Researcher: The target is a hemerythrin-like domain-containing protein from Bacillales: MSGPSLRKLEAHRSIHHGAFVEAKRLTELLETLYTDGRYEHAAEVADALAEHWEKRIIAHAEAEEEGFYREKAEERKELSETIAQLKRDHDMMRTLIAEIRQRLSEQIDREVLTRFHALLHINRIHSADEEALLF

The starting antibody Fv is: VH: QVQLQESGPGLVKPSQTLSLTCSFSGFSLSSSFVSVGWIRQPSGKGLEWLAHIYHRGTAYYNPSLKSRLTISKDTSKNQVSLKITSVTAADTAVYFCAHGRVTELYFPYWGQGTLVTVSS VL: DIQMTQSTSSLSASVGDRVTITCRASQSIGNFLNWYQQKPGKAVKLLIYYASNLASGVPSRFSGSGSGTDYTLTISSLQQEDFATYFCQQSDPDTSTFGQGTKLEIK

Computed backbone of the complex, before any changes:
């Protein structure tokens, strides 16, 4: 069962904002390093950014699926489709992170950066929808 | 709490290789965010950055000393090492290790330093 | 190589004074400039990072300013515990250079 902070809009929004701002900052640094041809250091930042997505953002998403989403679907049965769509967003993020990890095991390339940019957009849209539709 | 501790030989003869080790508590080298640097200070003088190593093993060296420096890490021991070959009296200094992060180009945590003297 | 110059090697001031310490880079460094405090027998302490951000646990009497090639550390009201040597440091992702240091002596 997730803690009370996941059930209140303001606390939930604060968690999303903090994690998103850090991911955006790291993505901007990564883009700068990659564009400047500093590929070894770009790979270092990419490892850290992937870890951030895995430990700060995906772990939050898993906590939502194990508690908050299940409780909301039980309380308001009309939200079941919306919650399924929100879970789909999490699946897309997990897929992109797995692809990033596979590519980083070989070498950093533009396809890694493209996926990090996609994660930012998916996360932003997902958080806005969750906050608007479940609260 | 983050803590770093340097260990070294104390006394090294000219032309030998100086080996230093930095041990950590309060963080792990297995984290992708961790970086470690080495800085030295000769008696009565300023600070001189020597080398820096990141999680994947990417390393950077002070250009004026690069040919003599090797930085390496041992993740299982939570340690970072620095070697300086062909030492002279100019290498006599207090040697510090310091913790940094891959996204931050500064050192918020330093060890207390270890004195190394190069003398015949 | 980027050279960092602290033109004043030593300053004397009294408790309560406003003190400024300057640092000049040989080329523009994009605010990648940090300030450190060193006291005998104590660990080096980060004061300011990225030109103007106060590090955790550092008293608000410390502040940093500047841009391009010219940077300043200010202590707004000097305290007895502030006598120390102060270093600026340029850091870019690949390399780093320290200034020579400015020793602050309290009368």
């Amino acid at each position: 069962m997730s803690g009370p902070s996941l059930r209140k809009l303001e606390a939930h929004r604060s968690i999303h904002h903090g994690a998103f701002v850090e991911a955006k900052r790291l993505t901007e640094l990564l883009e700068t390093l990659y564009t400047d041809g500093r590929y070894e250091h770009a790979a270092e930042v990419a490892d850290a950014l992937a870890e951030h997505w895995e430990k700060r953002i995906i772990a939050h998403a898993e906590a939502e699926e194990e508690g908050f989403y299940r409780e909301k679907a039980e309380e308001r049965k009309e939200l079941s489709e919306t919650i399924a769509q929100l879970k789909r967003d999490h699946d897309m993020m997990r897929t992109l992170i797995a692809e990033i990890r596979q590519r980083l095991s070989e070498q950093i390339d533009r396809e890694v950066l493209t996926r990090f940019h996609a994660l930012l957009h998916i996360n932003r849209i997902h958080s806005a929808d969750e906050e608007a539709l479940l609260f | 709490q983050v803590q770093l501790q340097e260990s070294g030989p104390g006394l090294v003869k000219p032309s030998q290789t100086l080996s230093l080790t930095c041990s950590f508590s309060g963080f792990s080298l297995s984290s992708s965010f961790v970086s470690v640097g080495w800085i030295r200070q000769p008696s009565g003088k300023g600070l001189e950055w020597l080398a820096h190593i990141y999680h994947r093993g990417t390393a950077y060296y002070n250009p004026s000393l690069k040919s003599r420096l090797t930085i390496s890490k041992d993740t299982s021991k939570n340690q970072v090492s620095l070697k300086i070959t062909s030492v002279t009296a100019a290498d006599t200094a207090v040697y510090f290790c310091a913790h940094g992060r891959v996204t931050e180009l500064y050192f918020p945590y330093w060890g207390q330093g270890t004195l190394v003297t190069v003398s015949s | 190589d980027i050279q960092m110059t602290q033109s004043t090697s030593s300053l004397s001031a009294s408790v309560g004074d406003r003190v400024t310490i300057t640092c000049r880079a040989s080329q523009s460094i994009g605010n990648f400039l940090n300030w450190y405090q060193q006291k005998p027998g104590k660990a080096v302490k980060l004061l300011i990072y990225y030109a103007s951000n106060l590090a955790s646990g550092v008293p608000s009497r410390f502040s940093g300013s500047g841009s391009g090639t010219d940077y300043t550390l200010t202590i707004s009201s000097l305290q007895q515990e502030d006598f120390a040597t102060y270093f600026c440091q340029q850091s870019d992702p690949d390399t780093s250079t320290f200034g020579q240091g400015t020793k602050l002596e309290i009368k």

Where does it sit?

Modeller: On a mostly helical surface, where the target offers acidic Glu44, Asp47 and Glu51, hydrophobic Leu26, Leu29 and Leu33, and Arg25, Arg38 and His41. Numbering is sequential along each chain. All structures and binding outcomes here are predictions, not measurements.

Researcher: What does heavy-chain Arg56→Gly do?

Modeller: The arginine lies against target Ala43 and Glu44, forms a salt bridge with Asp47 and hydrogen-bonds to the Leu104 backbone. The mutation is predicted to be very harmful. No reliable pose remains, probably because glycine cannot replace those side-chain interactions.

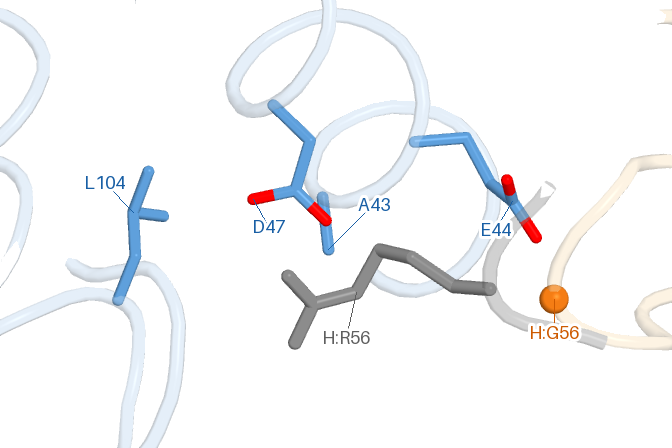
Heavy-chain Arg56→Gly near target Ala43, Glu44, Asp47 and Leu104, with the old side chain gray, the new orange and the target blue. Only one of the repeated predictions is pictured each time, with dashes for its possible hydrogen bonds; the description keeps to bonds found in a majority of the models.

Researcher: And light-chain Pro93→Leu?

Modeller: Proline rests on target Arg38. With leucine, the modelled interface deteriorates sharply. The antibody's placement becomes uncertain, leaving no contacts to explain why.

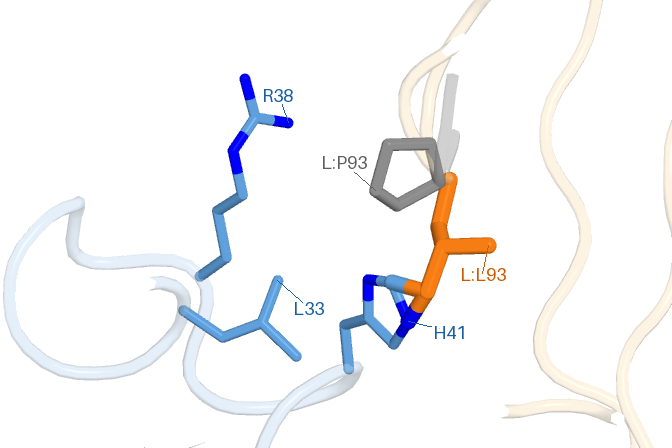
Light-chain Pro93→Leu near target Leu33, Arg38 and His41.

Researcher: What about light-chain Pro93→Asn, at that same Arg38 contact?

Modeller: It is predicted to be harmless, with no real gain, so proline stays. A backbone hydrogen bond to target Arg38 replaces the packing, and heavy-chain gains and losses seem to cancel.

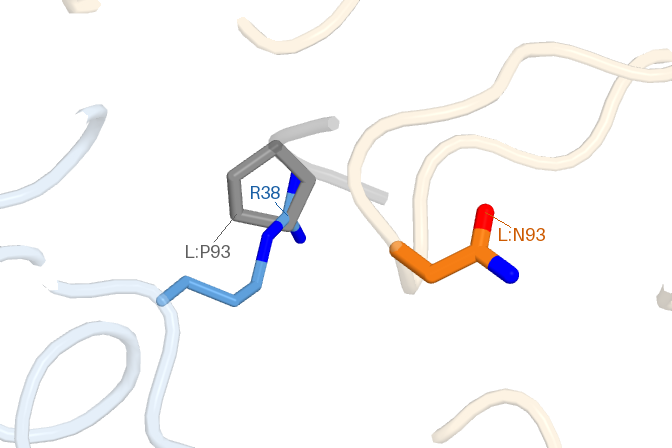
Light-chain Pro93→Asn near target Arg38, with the old binder overlaid on the new pose.

Researcher: How does light-chain Asp94→Tyr fare?

Modeller: Aspartate forms a salt bridge with target Arg38. Tyrosine is predicted to be very harmful. There is no dependable pose, plausibly because the charge pairing is gone.

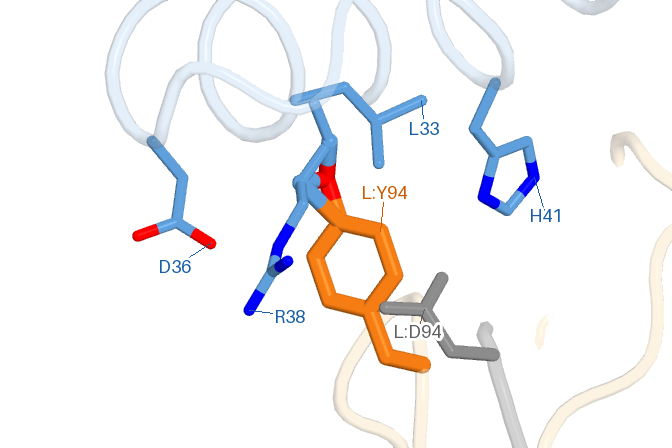
Light-chain Asp94→Tyr near target Leu33, Asp36, Arg38 and His41.

Researcher: Heavy-chain Ser31→Glu?

Modeller: Serine only grazes target Glu51. The modelled interface deteriorates greatly, and the pose is unresolved. Repulsion between the glutamates is a likely cause.

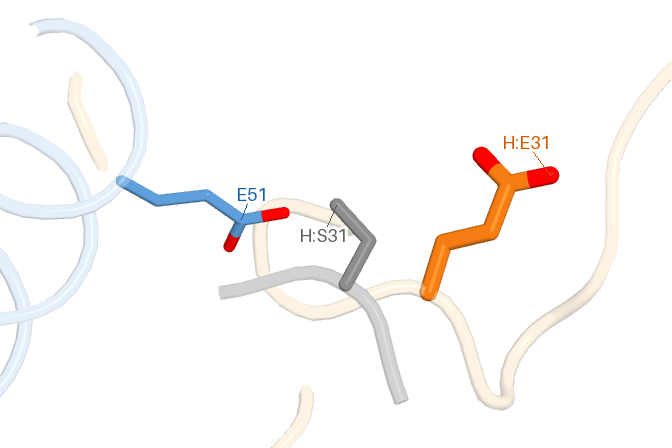
Heavy-chain Ser31→Glu beside target Glu51.

Researcher: What happens with heavy-chain Arg56→Ile?

Modeller: This again replaces the arginine paired with target Asp47. It is predicted to be severely harmful, leaving no trustworthy pose. Taken with glycine, it suggests that bulk cannot substitute for arginine's charge and reach.

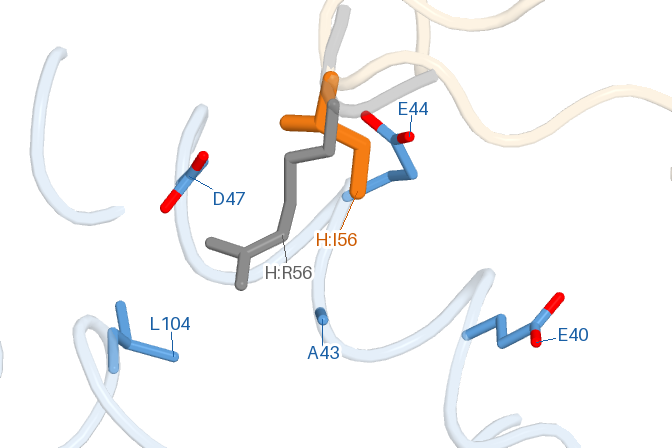
Heavy-chain Arg56→Ile, overlaid on the earlier pose, near target Glu44, Asp47 and Leu104.

Researcher: And heavy-chain Val102→Phe?

Modeller: Valine sits against target Glu44 and Val45. The modelled interface deteriorates badly, with no settled placement. The ring may be too large for that space.

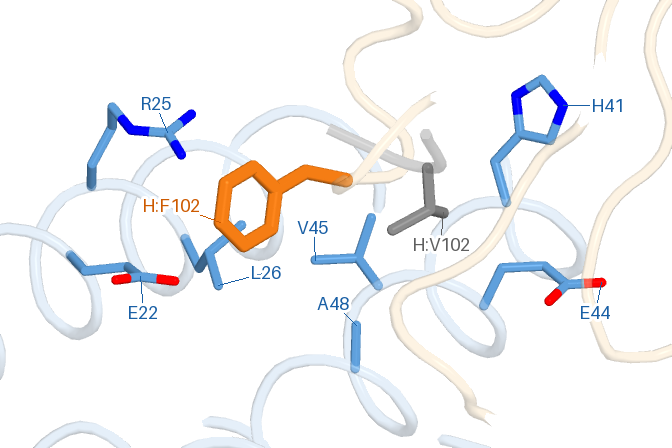
Heavy-chain Val102→Phe near target His41, Glu44 and Val45.

Researcher: What of heavy-chain Phe33→Leu?

Modeller: Phenylalanine contacts target Leu26, Ala48 and Glu51. Leucine is predicted to be very harmful. The pose becomes unreliable, perhaps because this patch needs a broad, flat ring as well as hydrophobicity.

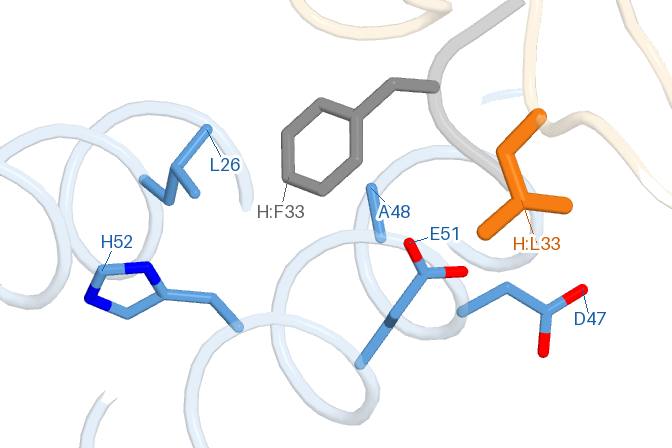
Heavy-chain Phe33→Leu near target Leu26, Ala48, Glu51 and His52.

Researcher: What does light-chain Pro93→Trp do?

Modeller: Proline touches only target Arg38. With tryptophan, the modelled interface improves greatly, and this becomes the working design. The indole spans target Leu29, Leu33, Arg38 and His41, probably burying enough hydrophobic surface to outweigh heavy-chain Thr58 losing touch with target Glu40.

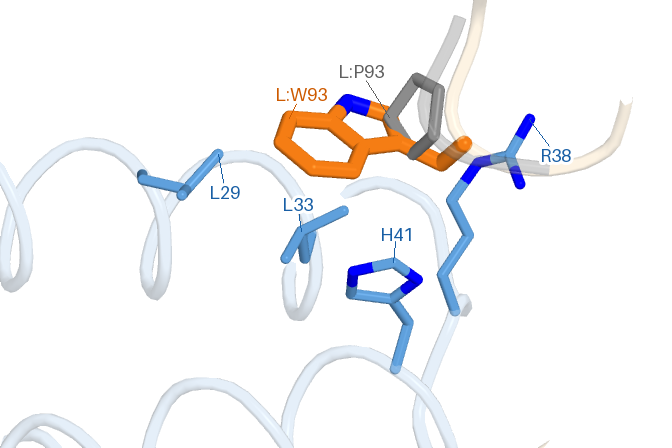
Light-chain Pro93→Trp near target Leu29, Leu33, Arg38 and His41.

Researcher: On that background, heavy-chain Thr58→Arg?

Modeller: Threonine hydrogen-bonds to target Glu44 through both backbone and side chain. Arginine is predicted to be very harmful, and no clear pose emerges. Despite the acidic surroundings, a short hydroxyl side chain seems to fit where a long cation does not.

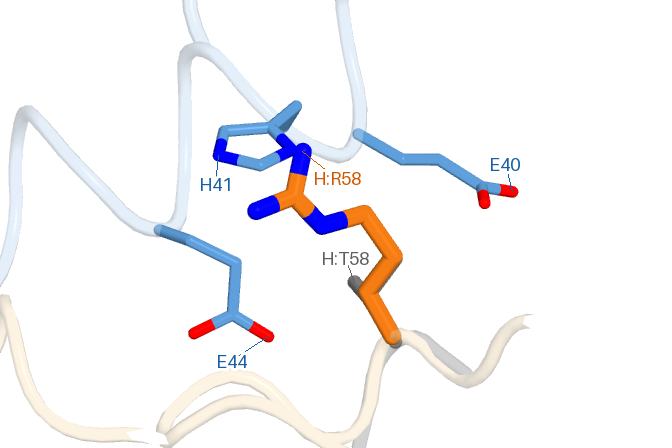
Heavy-chain Thr58→Arg, overlaid on the earlier pose, near target Glu40, His41 and Glu44.

Researcher: And the round with light-chain Phe32→Asn?

Modeller: This phenylalanine makes no consistent target contact. The mutation is predicted to be helpful and is carried forward. Asparagine makes none either, but light-chain Asp92 gains a salt bridge with target Arg38, so the effect may be indirect, through the neighbouring loop.

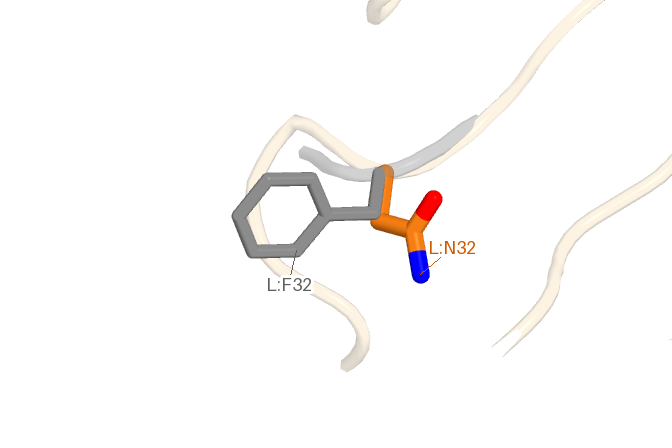
Light-chain Phe32→Asn, with no target residue close enough to draw.

Researcher: How about heavy-chain Gly57→Leu?

Modeller: The glycine backbone hydrogen-bonds to target Glu44. The modelled interface deteriorates. Leucine merely brushes Glu44, and heavy-chain Ser31 and Ser32 lose contacts, although others form elsewhere. A bulky side chain may distort this turn.

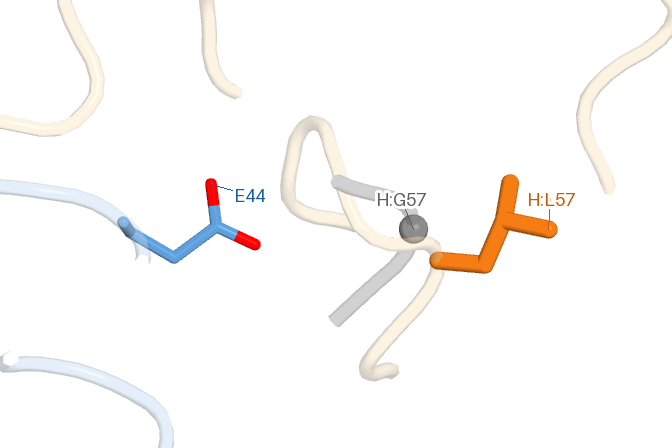
Heavy-chain Gly57→Leu beside target Glu44.

Researcher: Light-chain Trp93→Asn?

Modeller: Tryptophan covers target Leu29, Leu33, Arg38 and His41. The swap is predicted to be very harmful. Asparagine keeps only His41, and light-chain Asp92 loses its salt bridge. Asparagine matched proline earlier, but apparently cannot supply the indole's coverage.

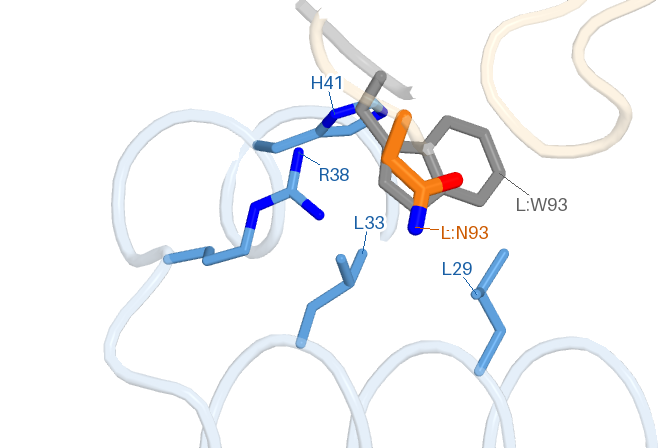
Light-chain Trp93→Asn near target Leu29, Leu33, Arg38 and His41.

Researcher: What happens with heavy-chain Thr103→Asp?

Modeller: Threonine leans on target Leu26 and Leu29. The modelled interface improves, and the mutation joins the working design. Aspartate keeps Leu26 and forms a salt bridge with target Arg25. That seems to outweigh its closeness to target Glu22, and that of heavy-chain Arg101 to target Arg25.

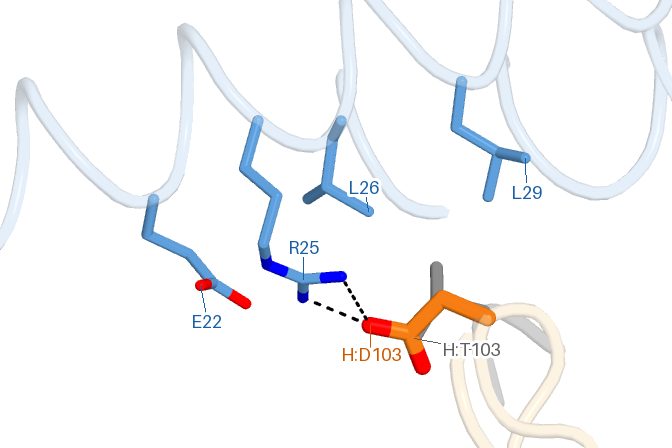
Heavy-chain Thr103→Asp near target Glu22, Arg25, Leu26 and Leu29.

Researcher: And light-chain Trp93→Glu?

Modeller: The indole still lies across the target's Leu29, Leu33, Arg38 and His41. Glutamate is predicted to be strongly harmful. It scarcely reaches Arg38, while light-chain Asp92 loses its salt bridge and heavy-chain Tyr60 its hydrogen bond to target His41. Opposite charge appears to be no replacement for packing here.

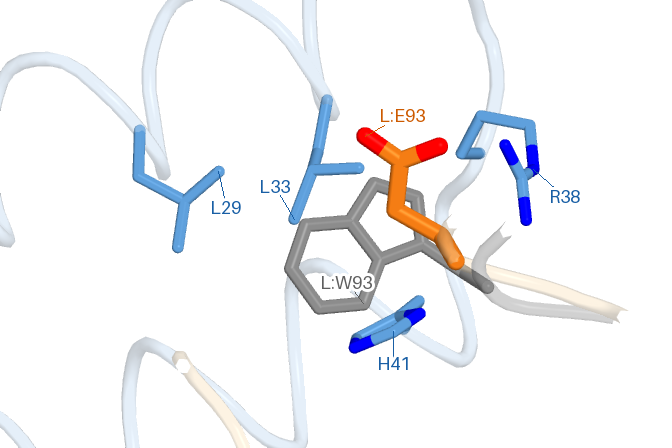
Light-chain Trp93→Glu near target Leu29, Leu33, Arg38 and His41.

Researcher: What about heavy-chain Asp103→Tyr?

Modeller: Aspartate pairs with target Arg25 and touches Leu26. In this round the modelled interface deteriorates sharply. Tyrosine retains only Leu26, which heavy-chain Phe33 no longer reaches. The lost salt bridge and crowding probably both contribute.

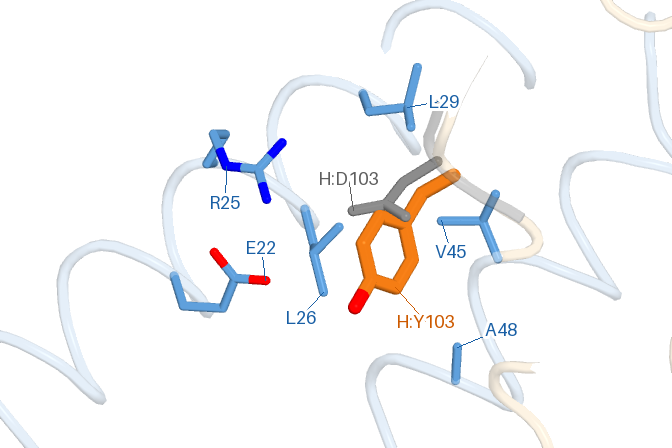
Heavy-chain Asp103→Tyr near target Glu22, Arg25, Leu26 and Leu29.

Researcher: How does light-chain Asp94→Gln fare?

Modeller: Aspartate is paired with target Arg38. Glutamine is predicted to be harmful. It hardly contacts Arg38, and the light-chain Asp92 salt bridge and heavy-chain Tyr60 hydrogen bond disappear. As with tyrosine, the missing negative charge is the likely cause.

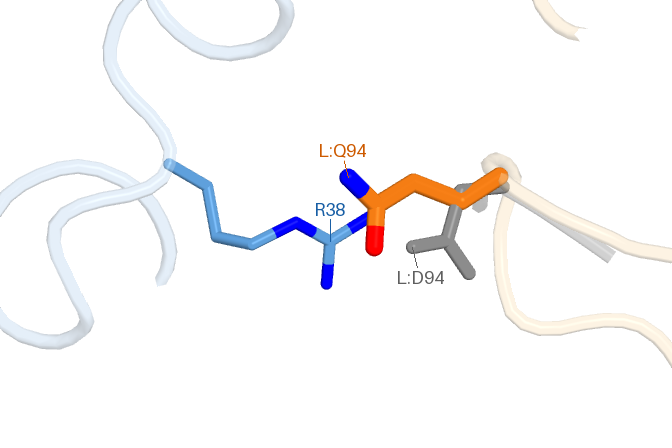
Light-chain Asp94→Gln beside target Arg38.

Researcher: Which design comes out best overall?

Modeller: The one with light-chain Phe32→Asn/Pro93→Trp and heavy-chain Thr103→Asp, whose interface is confidently modelled and predicted to be far better than the start: VH: QVQLQESGPGLVKPSQTLSLTCSFSGFSLSSSFVSVGWIRQPSGKGLEWLAHIYHRGTAYYNPSLKSRLTISKDTSKNQVSLKITSVTAADTAVYFCAHGRVDELYFPYWGQGTLVTVSS VL: DIQMTQSTSSLSASVGDRVTITCRASQSIGNNLNWYQQKPGKAVKLLIYYASNLASGVPSRFSGSGSGTDYTLTISSLQQEDFATYFCQQSDWDTSTFGQGTKLEIK

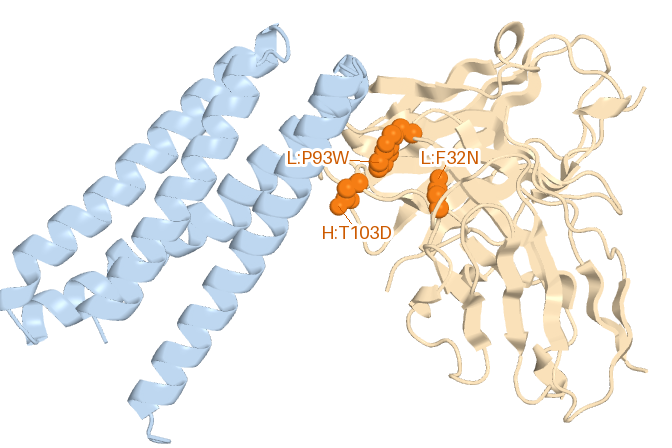
The final complex, target pale blue and binder pale orange, with side chains that differ from the start as orange spheres.

Researcher: So what does this target want from a binder?

Modeller: The predictions favor opposite charges at specific places: heavy-chain Arg56 for target Asp47, heavy-chain Asp103 for target Arg25, and light-chain Asp92 and Asp94 for target Arg38. They favor aromatic rings over the target's leucines, with light-chain Trp93 on Leu29 and Leu33, and heavy-chain Phe33 on Leu26. Around target Glu44 they prefer compact residues: heavy-chain Gly57 and Thr58 for hydrogen bonds, and Val102 for packing. Just off the interface, light-chain position 32 does better as asparagine than phenylalanine.

They argue against removing those salt bridges, adding bulk at heavy-chain 57, 58, 102 or 103, shrinking either contacting ring, or putting an acid at heavy-chain 31 beside target Glu51.